# Designing an antibody Fv against a Bacteroidota antibiotic biosynthesis monooxygenase

The target was an antibiotic biosynthesis monooxygenase from Bacteroidota, or possibly one domain of it: MIVRIVTMEFKRENIEAFKKVFEEKKERIRSFSGCQYLELLQGTDARNNIFTTYSHWQSEEDLNNYRYSDLFKETWTETKALFSKKAVATSFTKLHTLG

Starting Fv, numbered sequentially along each chain: VH: EVKLQESGPSLVKPSQTLSLTCSVTGDSVTNVEWSWIRQFPGNRLEYMGFVDEEIPPIYNPSLKSRISITRDTSKNQYYLDLNSVTTEDTAVYYCANDDLEYWGQGTTVTVSS VL: DIELTQSPATLSVTPGNSVSISCRASQSLLFSSGFYSLFWYQQKSHESPRLLIKYASQLASGIPSRFSGSGSGTDFTLSINSVETEDLAVYFCQQEKSLPGTFGGGTKLEIK

Folding the sequences together gives this model.
């Protein structure tokens, strides 16, 4: 299980454009082989131009298969056009889960 | 300010490997998309490929079996290797950043016996 | 693979007049965001290309306001209002909807 976290900061005029990108792509991303969970988070209050995707992948290989896909290439290319700052992406292994 | 500078041989023999270096200042090669573009005699531009932190290198299909683009973060450089060159590979070679906003000066490479 | 066709191949203009350069794509350049993946570049003799217009209509940093871009779908236009002698160059369109991107064949602007 790999947890992938991508944090993005958008120009404020591009917030709605980004939401459209996610709406158009979210079902295809969630259905991608090896994707086990997907959620989009928005920052609260003054940070509402900051968004984070939180996803679970069965393996590093499955995550890389997604990252090599046309789906990811298209999504990333148009999403990065909307940023105000370079995105930060990190992968984690899950150590503990508490309910 | 981002600055890019190409370096490498100006003359390469057919069947050899063309190896070029792009030296980057003012930004890190891990931060954005870094590209190689070439311009043939007659002005035609061809996007050869790029490297990105988040996706694997993407290559022009016409070059896929011959091209490799790699990075060295410790030197803040990225590289083009083009195998098995022919006279058809004679061009000016440019490195450029994400969205092709900043370009190097270009380096002329002639493939000739 | 998306082909870009520029027209005309060559333009000749008197300084102070206005010109338009066309770029037609073989497929729509529309992203899900509503932006168009179409870029315009200027290349003067013995120089590297210089970015003029991003995403069909956004003026790049440091570019004079006499340059503008318009269009949608598959049809795009670069406009230069009140052409100056320094605008002598070849102009290229480029797309990144289908990666790696492709360039148009170029339009040479000559100054009378």
């Amino acid at each position: 299980m790999i947890v992938r976290i991508v944090t993005m900061e958008f120009k404020r005029e591009n917030i709605e454009a980004f939401k459209k990108v996610f709406e158009e792509k979210k079902e295809r991303i969630r259905s991608f082989s090896g994707c086990q969970y997907l959620e989009l988070l928005q920052g609260t209050d003054a940070r509402n131009n900051i968004f984070t995707t939180y996803s679970h992948w069965q393996s590093e290989e499955d995550l890389n298969n997604y990252r090599y896909s046309d789906l990811f290439k298209e999504t990333w290319t148009e999403t990065k056009a909307l940023f105000s700052k370079k995105a930060v992406a990190t992968s984690f292994t899950k150590l503990h889960t508490l309910g | 300010e981002v600055k890019l500078q190409e370096s490498g041989p100006s003359l390469v023999k057919p069947s050899q490997t063309l190896s070029l270096t792009c030296s980057v200042t003012g930004d890190s090669v891990t931060n954005v998309e870094w590209s190689w573009i070439r311009q043939f005699p007659g002005n035609r531009l061809e996007y050869m490929g790029f490297v990105d932190e988040e996706i694997p290198p993407i290559y022009n299909p016409s070059l896929k079996s011959r091209i490799s683009i790699t990075r060295d973060t410790s030197k803040n450089q990225y590289y083009l290797d083009l195998n098995s060159v022919t006279t058809e590979d004679t061009a000016v070679y440019y490195c450029a950043n994400d969205d092709l906003e900043y370009w190097g000066q270009g380096t002329t490479v002639t493939v000739s016996s | 693979d998306i082909e870009l066709t520029q027209s005309p191949a060559t333009l000749s203009v008197t300084p102070g007049n206005s010109v338009s350069i066309s770029c037609r794509a073989s497929q729509s350049l529309l992203f899900s965001s509503g932006f168009y993946s179409l870029f315009w570049y200027q290349q003067k003799s013995h120089e590297s290309p210089r970015l003029l217009i991003k995403y069909a209509s956004q003026l790049a940093s440091g570019i004079p306001s006499r340059f503008s871009g318009s269009g949608s779908g598959t049809d795009f236009t670069l406009s230069i209002n009140s052409v100056e002698t320094e605008d002598l160059a070849v102009y290229f369109c480029q797309q990144e909807k289908s990666l790696p991107g492709t360039f148009g064949g170029g339009t040479k602007l000559e100054i009378k």

The structures and the effects of every replacement came from computational predictions, not measurements.

## Light-chain F31G

The first trial made the replacement F31G in light-chain CDR-L1, where the phenylalanine rested against target E78. This was predicted to strengthen binding and was kept. Glycine only grazed target E78, but light-chain S32 gained a hydrogen bond to target E24 and light-chain F35 met target A17. Light-chain Y55 eased off target A81, and light-chain K54 approached the like-charged target K11. Removing the ring probably let the loop settle more closely.

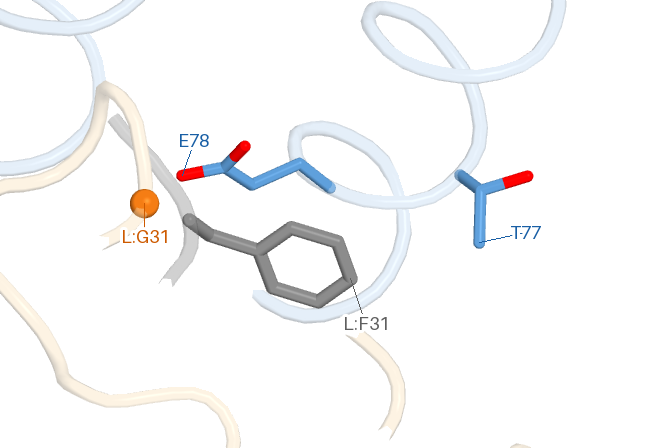
Light-chain F31G beside target T77 and E78, with the old side chain gray, the new one orange and target residues blue. Dashes in these pictures mark polar contacts in a single prediction; the discussion ignores those that don't recur across predictions.

## Heavy-chain V29I and N31D, light-chain S32R

This trial combined heavy-chain V29I and N31D, both in CDR-H1 and brushing target K86, with light-chain S32R. The serine had lain against target V21 and E24, hydrogen bonding to E24 and, through its own backbone, to E78. Predicted binding became much weaker, and all three were dropped. The variant could not be placed reliably, and this trial alone could not say which replacement was responsible.

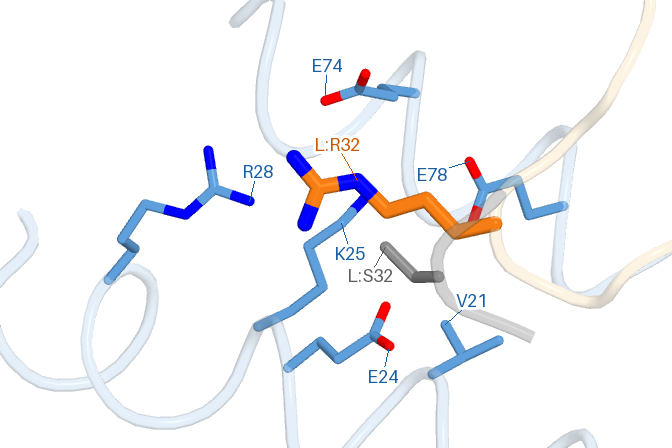
Light-chain S32R with target V21, E24, K25, R28 and E78.

## Heavy-chain I55Y

Heavy-chain I55Y replaced a CDR-H2 isoleucine that sat against target F72 and K73. It was predicted to weaken binding, so isoleucine stayed. Tyrosine kept both contacts, reached target W76 and hydrogen bonded to target T77. These added contacts did not explain the loss.

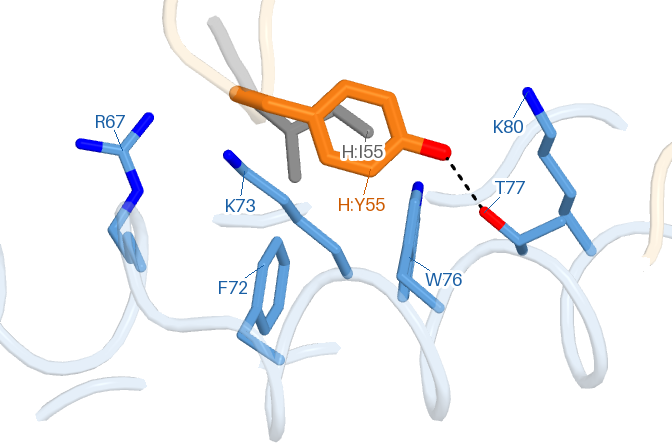
Heavy-chain I55Y among target F72, K73, W76 and T77.

## Light-chain S32R

Light-chain S32R was next tried alone, replacing the serine bonded to target E24 and E78. The prediction was for far weaker binding than in the best design so far, and arginine was rejected. No dependable arrangement emerged. A long, positive side chain may have fitted poorly in a snug site near target K25 and R28, and this replacement could by itself account for the earlier triple's result.

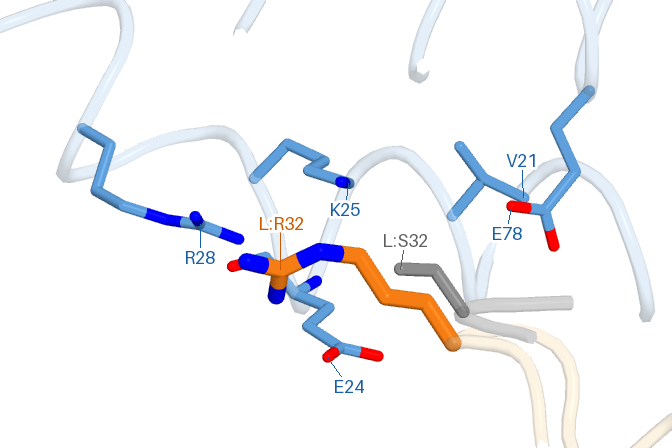
Light-chain S32R laid onto the earlier design's pose, near target E24, K25, R28 and E78.

## Light-chain G31H

Light-chain G31H put a ring where glycine made only faint contact with target E78. Binding was predicted to weaken sharply, and glycine was retained. Histidine lay against target T77 and E78 and hydrogen bonded to the latter, but the Fv shifted. Despite new packing at target R67 and A81, heavy-chain D52 lost its bonds to target W76 and K80, and heavy-chain E53 lost its salt bridge to target K86. With phenylalanine also inferior to glycine, bulk here seemed to hinder the overall fit.

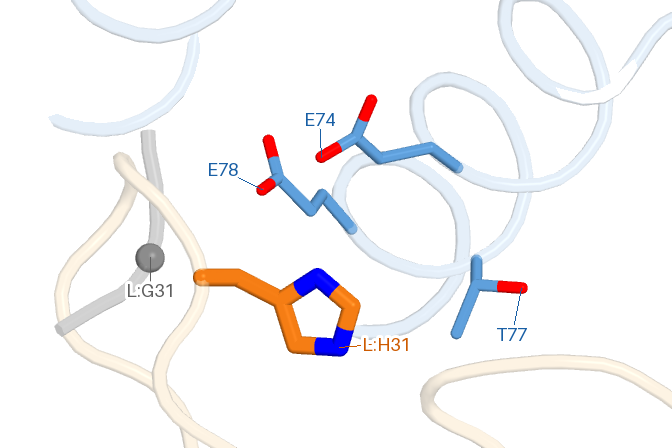
Light-chain G31H next to target E74, T77 and E78.

## Light-chain F35Y

Light-chain F35Y added a hydroxyl to a CDR-L1 ring resting on target A17 and L82. Predicted binding strengthened, making this the best design so far. Tyrosine preserved the packing and hydrogen bonded to target N14, apparently suiting a hydrophobic patch with a polar rim. Elsewhere, heavy-chain V29 formed a backbone-to-backbone hydrogen bond with target K86, and heavy-chain I55 reached target W76.

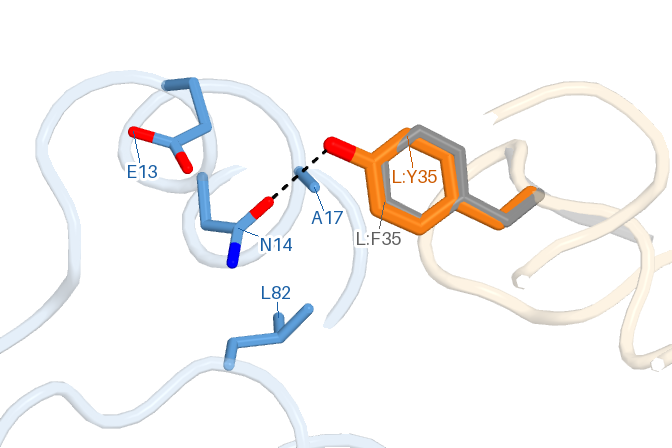
Light-chain F35Y with target E13, N14, A17 and L82.

## Light-chain Y35F and L99G

Light-chain Y35F removed the hydroxyl bonded to target N14, while light-chain L99G removed a CDR-L3 side chain touching target T77. Together they were predicted to weaken binding and were discarded. Phenylalanine still covered target A17 and L82 but lacked the hydrogen bond, and glycine made no lasting contact. Undoing the previous gain could explain the loss, leaving the leucine's contribution uncertain.

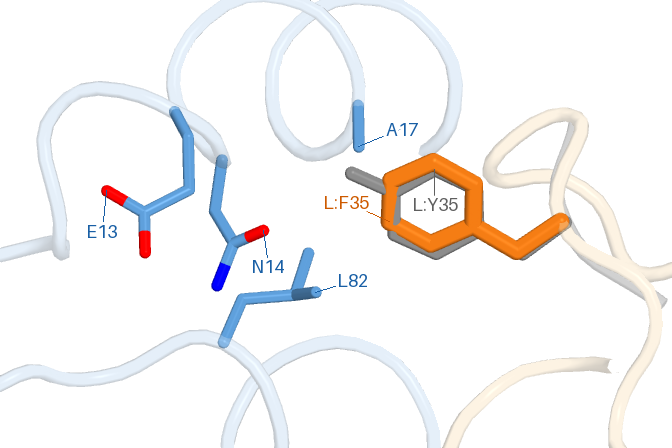
Light-chain Y35F beside target E13, N14, A17 and L82.

## Heavy-chain V29H

Heavy-chain V29H changed a residue whose backbone paired with that of target K86. Predicted binding was essentially unchanged, and valine remained. Histidine made backbone hydrogen bonds with target K85 and K86, while heavy-chain E54 lost its backbone bond to target R67 and heavy-chain I55 left target W76. The gains and losses may have cancelled.

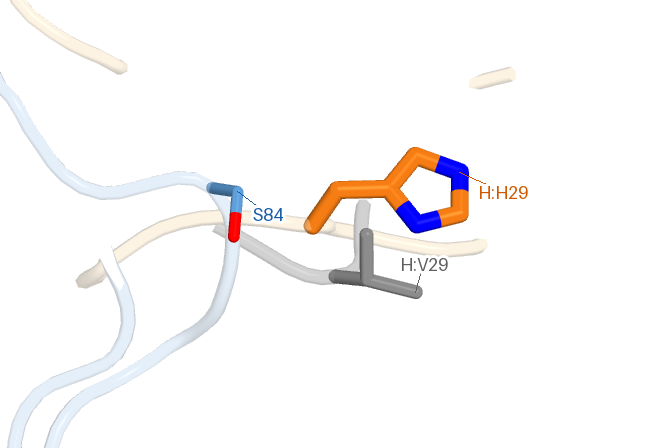
Heavy-chain V29H near target S84.

## Heavy-chain E54K

Heavy-chain E54K reversed a charge in CDR-H2. The glutamate had formed salt bridges with target R4 and R67 and leaned on target F72 and W76. A large predicted weakening of binding ruled the replacement out. The variant's position was uncertain, but repulsion between lysine and the arginines was a likely cause.

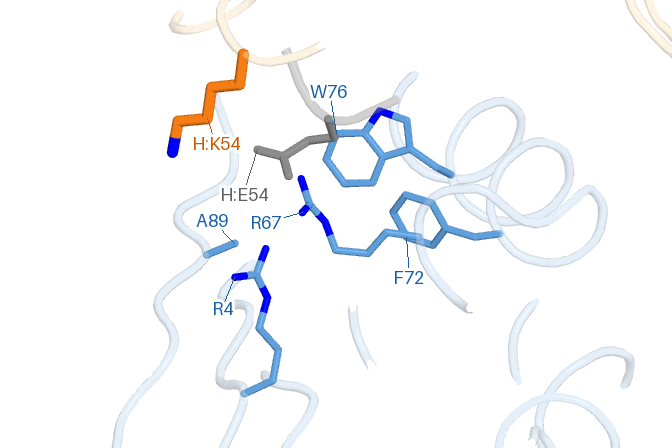
Heavy-chain E54K overlaid on the earlier design's pose, with target R4, R67, F72 and W76.

## Light-chain Y35Q

Light-chain Y35Q exchanged the ring that covered target A17 and L82, and bonded to N14, for a flexible amide. This was predicted to weaken binding greatly, so tyrosine stayed. Glutamine hardly reached those residues, and heavy-chain V29 lost its backbone bond with target K86. A polar group apparently could not substitute for the ring's packing.

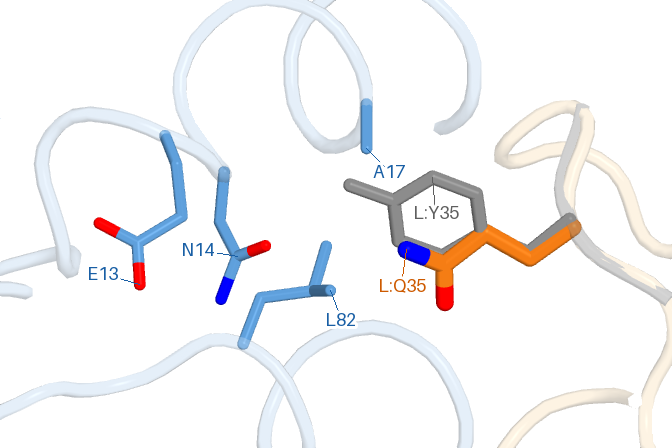
Light-chain Y35Q with target E13, N14, A17 and L82.

## Light-chain S33P

Light-chain S33P altered a CDR-L1 serine that touched target A17 and bonded through its backbone to target E78. Modelled binding fell steeply, and proline was not kept. There was no trustworthy placement to inspect. Proline lacks a backbone amide hydrogen and restricts loop shape, either of which could have disrupted that bond.

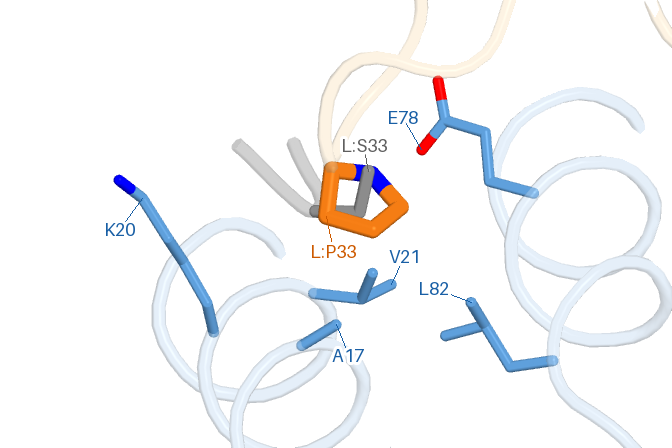
Light-chain S33P among target A17, K20, V21, E78 and L82.

## Heavy-chain V29Y, N31Y and F50L

Heavy-chain V29Y, N31Y and F50L came together. The valine's backbone had bonded to target K86, the asparagine had brushed the same residue, and the CDR-H2 phenylalanine had skimmed target K80. Predicted binding stayed about level, and the set was not adopted. Both tyrosines only grazed target K86, leucine found no consistent partner, and heavy-chain E54 lost its backbone bond to target R67. These peripheral side chains seemed to matter little.

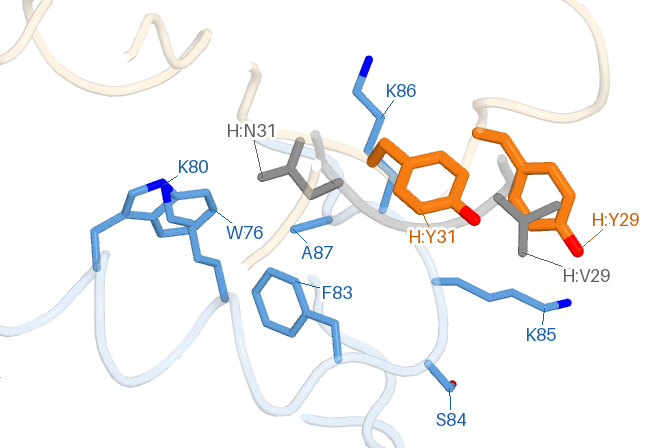
Heavy-chain V29Y and N31Y beside target K80, S84, K85 and K86.

## Light-chain S32N

Light-chain S32N modestly enlarged the serine that sat against target V21 and bonded to target E24 and E78. The replacement was predicted to weaken binding and was dropped. Asparagine kept the packing and backbone bond, but traded the hydrogen bond to target E24 for another to E78. Taken with arginine's larger penalty, this suggested a site suited to a small hydroxyl side chain.

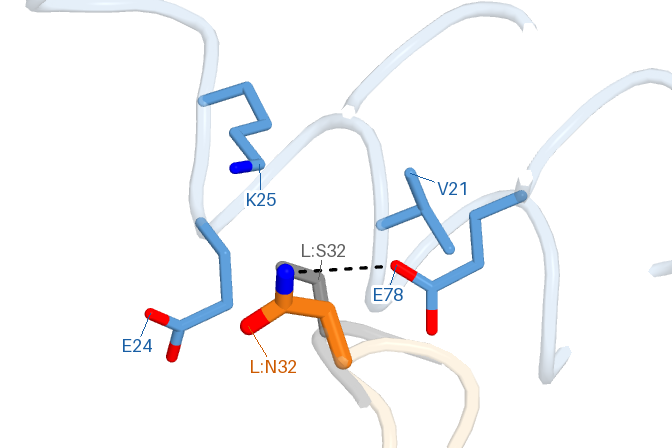
Light-chain S32N with target V21, E24, K25 and E78.

## Light-chain S33D and Y55V

Light-chain S33D placed an acid where serine met target A17 and E78. Alongside it, light-chain Y55V shortened a CDR-L2 residue in slight contact with target A81 and L82. Much weaker binding was predicted, and neither was retained. The complex could not be modelled with confidence. Aspartate may have repelled target E78, although the two replacements were not tested separately.

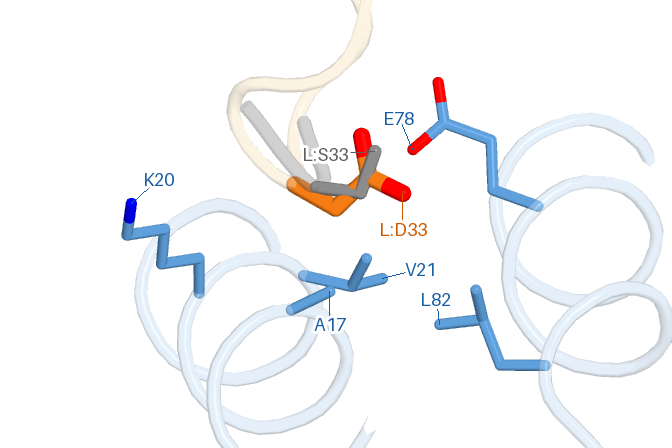
Light-chain S33D set onto the earlier design's pose, near target A17, K20, V21 and E78.

## Heavy-chain P56D

Heavy-chain P56D replaced a CDR-H2 proline lying against target Y68. It was predicted to weaken binding severely, so proline stayed. No reliable contacts could be read for the variant. Aspartate plausibly sacrificed both nonpolar packing and the rigidity that positioned the neighbouring acidic residues.

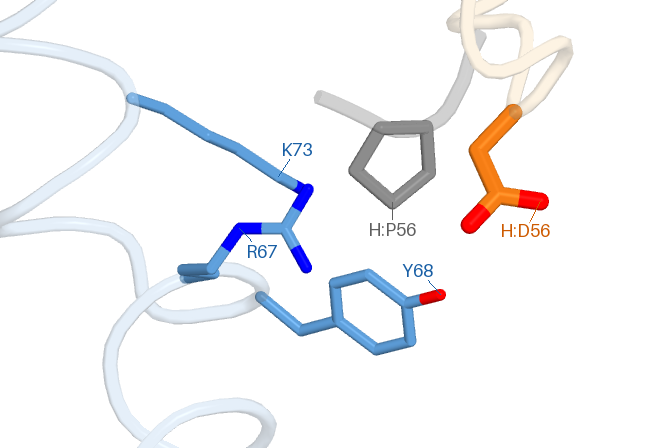
Heavy-chain P56D superimposed on the earlier design's pose, with target R67, Y68 and K73.

## Light-chain S33W

Light-chain S33W introduced a large ring in place of the serine contacting target A17 and E78. Predicted binding was far weaker, and the best design so far stood. The Fv had no well-defined placement. Tryptophan probably crowded the site, and the proline and aspartate trials were also consistent with a need for a small, neutral residue with a free backbone amide.

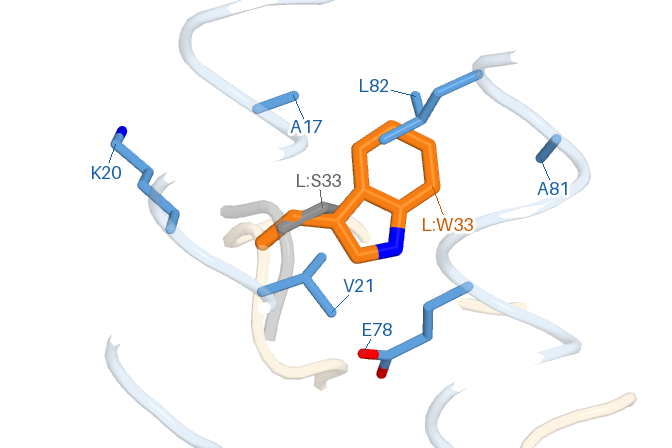
Light-chain S33W amid target A17, V21, E78, A81 and L82.

## Heavy-chain V29E and D99Q

Heavy-chain V29E added a charge where the backbone bonded to target K86, and heavy-chain D99Q removed one from CDR-H3, at the fringe of target A81. The pair was predicted to strengthen binding and was carried forward. Each new residue only brushed its predecessor's partner, while heavy-chain E54 lost its salt bridge to target R4 and backbone bond to target R67. The contacts did not explain the gain, though longer-range attraction between the new glutamate and target K85 and K86 may have contributed.

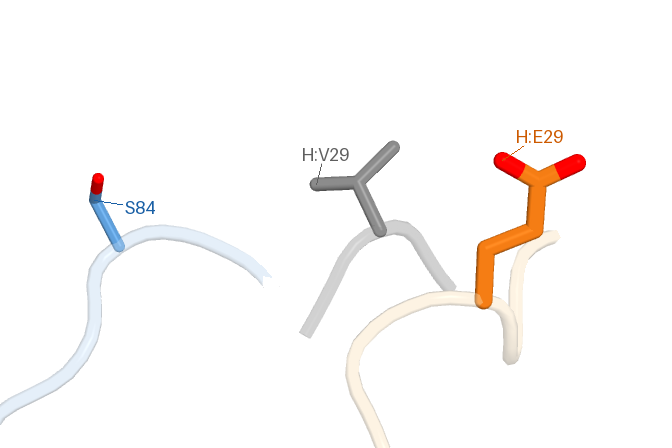
Heavy-chain V29E near target S84.

## Heavy-chain T30S, V32Y and F50I

This trial combined heavy-chain T30S, V32Y and F50I. In CDR-H1, the threonine had skimmed target S84 through K86 and the valine had rested on target K80 and K86. The phenylalanine had scarcely reached target K80. Predicted binding strengthened, and all three were kept. Tyrosine nestled against target W76, K80, F83 and K86 and hydrogen bonded to the backbone of target A87. Serine grazed target K86, isoleucine had no stable contact, and heavy-chain E54 came away from target F72. The tyrosine's reach offered a plausible explanation, but no variant isolated it.

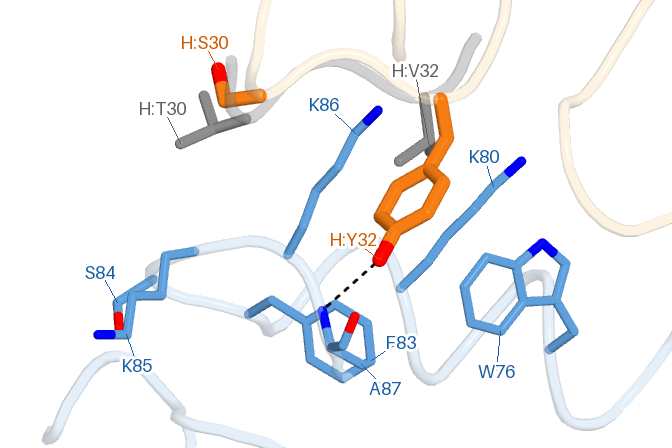
Heavy-chain V32Y and T30S with target W76, K80, F83, K86 and A87.

## The final design and what the predictions favored

The last trial gave the best design overall: VH: EVKLQESGPSLVKPSQTLSLTCSVTGDSESNYEWSWIRQFPGNRLEYMGIVDEEIPPIYNPSLKSRISITRDTSKNQYYLDLNSVTTEDTAVYYCANDQLEYWGQGTTVTVSS VL: DIELTQSPATLSVTPGNSVSISCRASQSLLGSSGYYSLFWYQQKSHESPRLLIKYASQLASGIPSRFSGSGSGTDFTLSINSVETEDLAVYFCQQEKSLPGTFGGGTKLEIK

It carried light-chain F31G and F35Y with heavy-chain V29E, T30S, V32Y, F50I and D99Q. Its interface was confidently modelled, and it was predicted to bind far more strongly than the starting Fv.

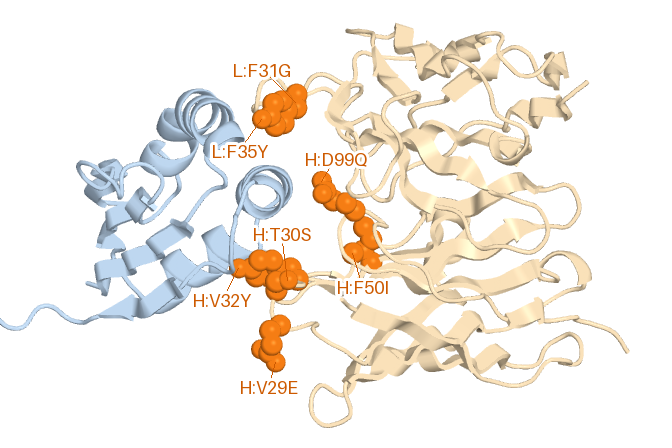
The final complex, with the target pale blue, the binder pale orange and side chains that differ from the start as orange spheres.

On the heavy chain, the predictions favored acids facing the target's basic residues: heavy-chain E33 and D52 at target K80, heavy-chain E53 at target K86, and heavy-chain E54 at target R67. Beside these, they preferred heavy-chain I55 to tyrosine against target F72, K73 and W76, and heavy-chain P56 to aspartate. Heavy-chain Y32 supplied broad packing and a hydrogen bond, though its support came from a combined trial. Heavy-chain positions 29, 31 and 50 appeared tolerant.

On the light chain, the predictions favored a compact CDR-L1 against the target's helices. That meant glycine at light-chain position 31, serines at 32 and 33 to bond around target E24 and E78, and tyrosine at light-chain position 35 to cover target A17 and L82 while reaching N14. They argued against bulk at light-chain positions 31 to 33, proline at 33, loss of the ring at 35, and a positive charge at heavy-chain position 54. Extra local contacts did not ensure stronger predicted binding, particularly when salt bridges elsewhere were lost.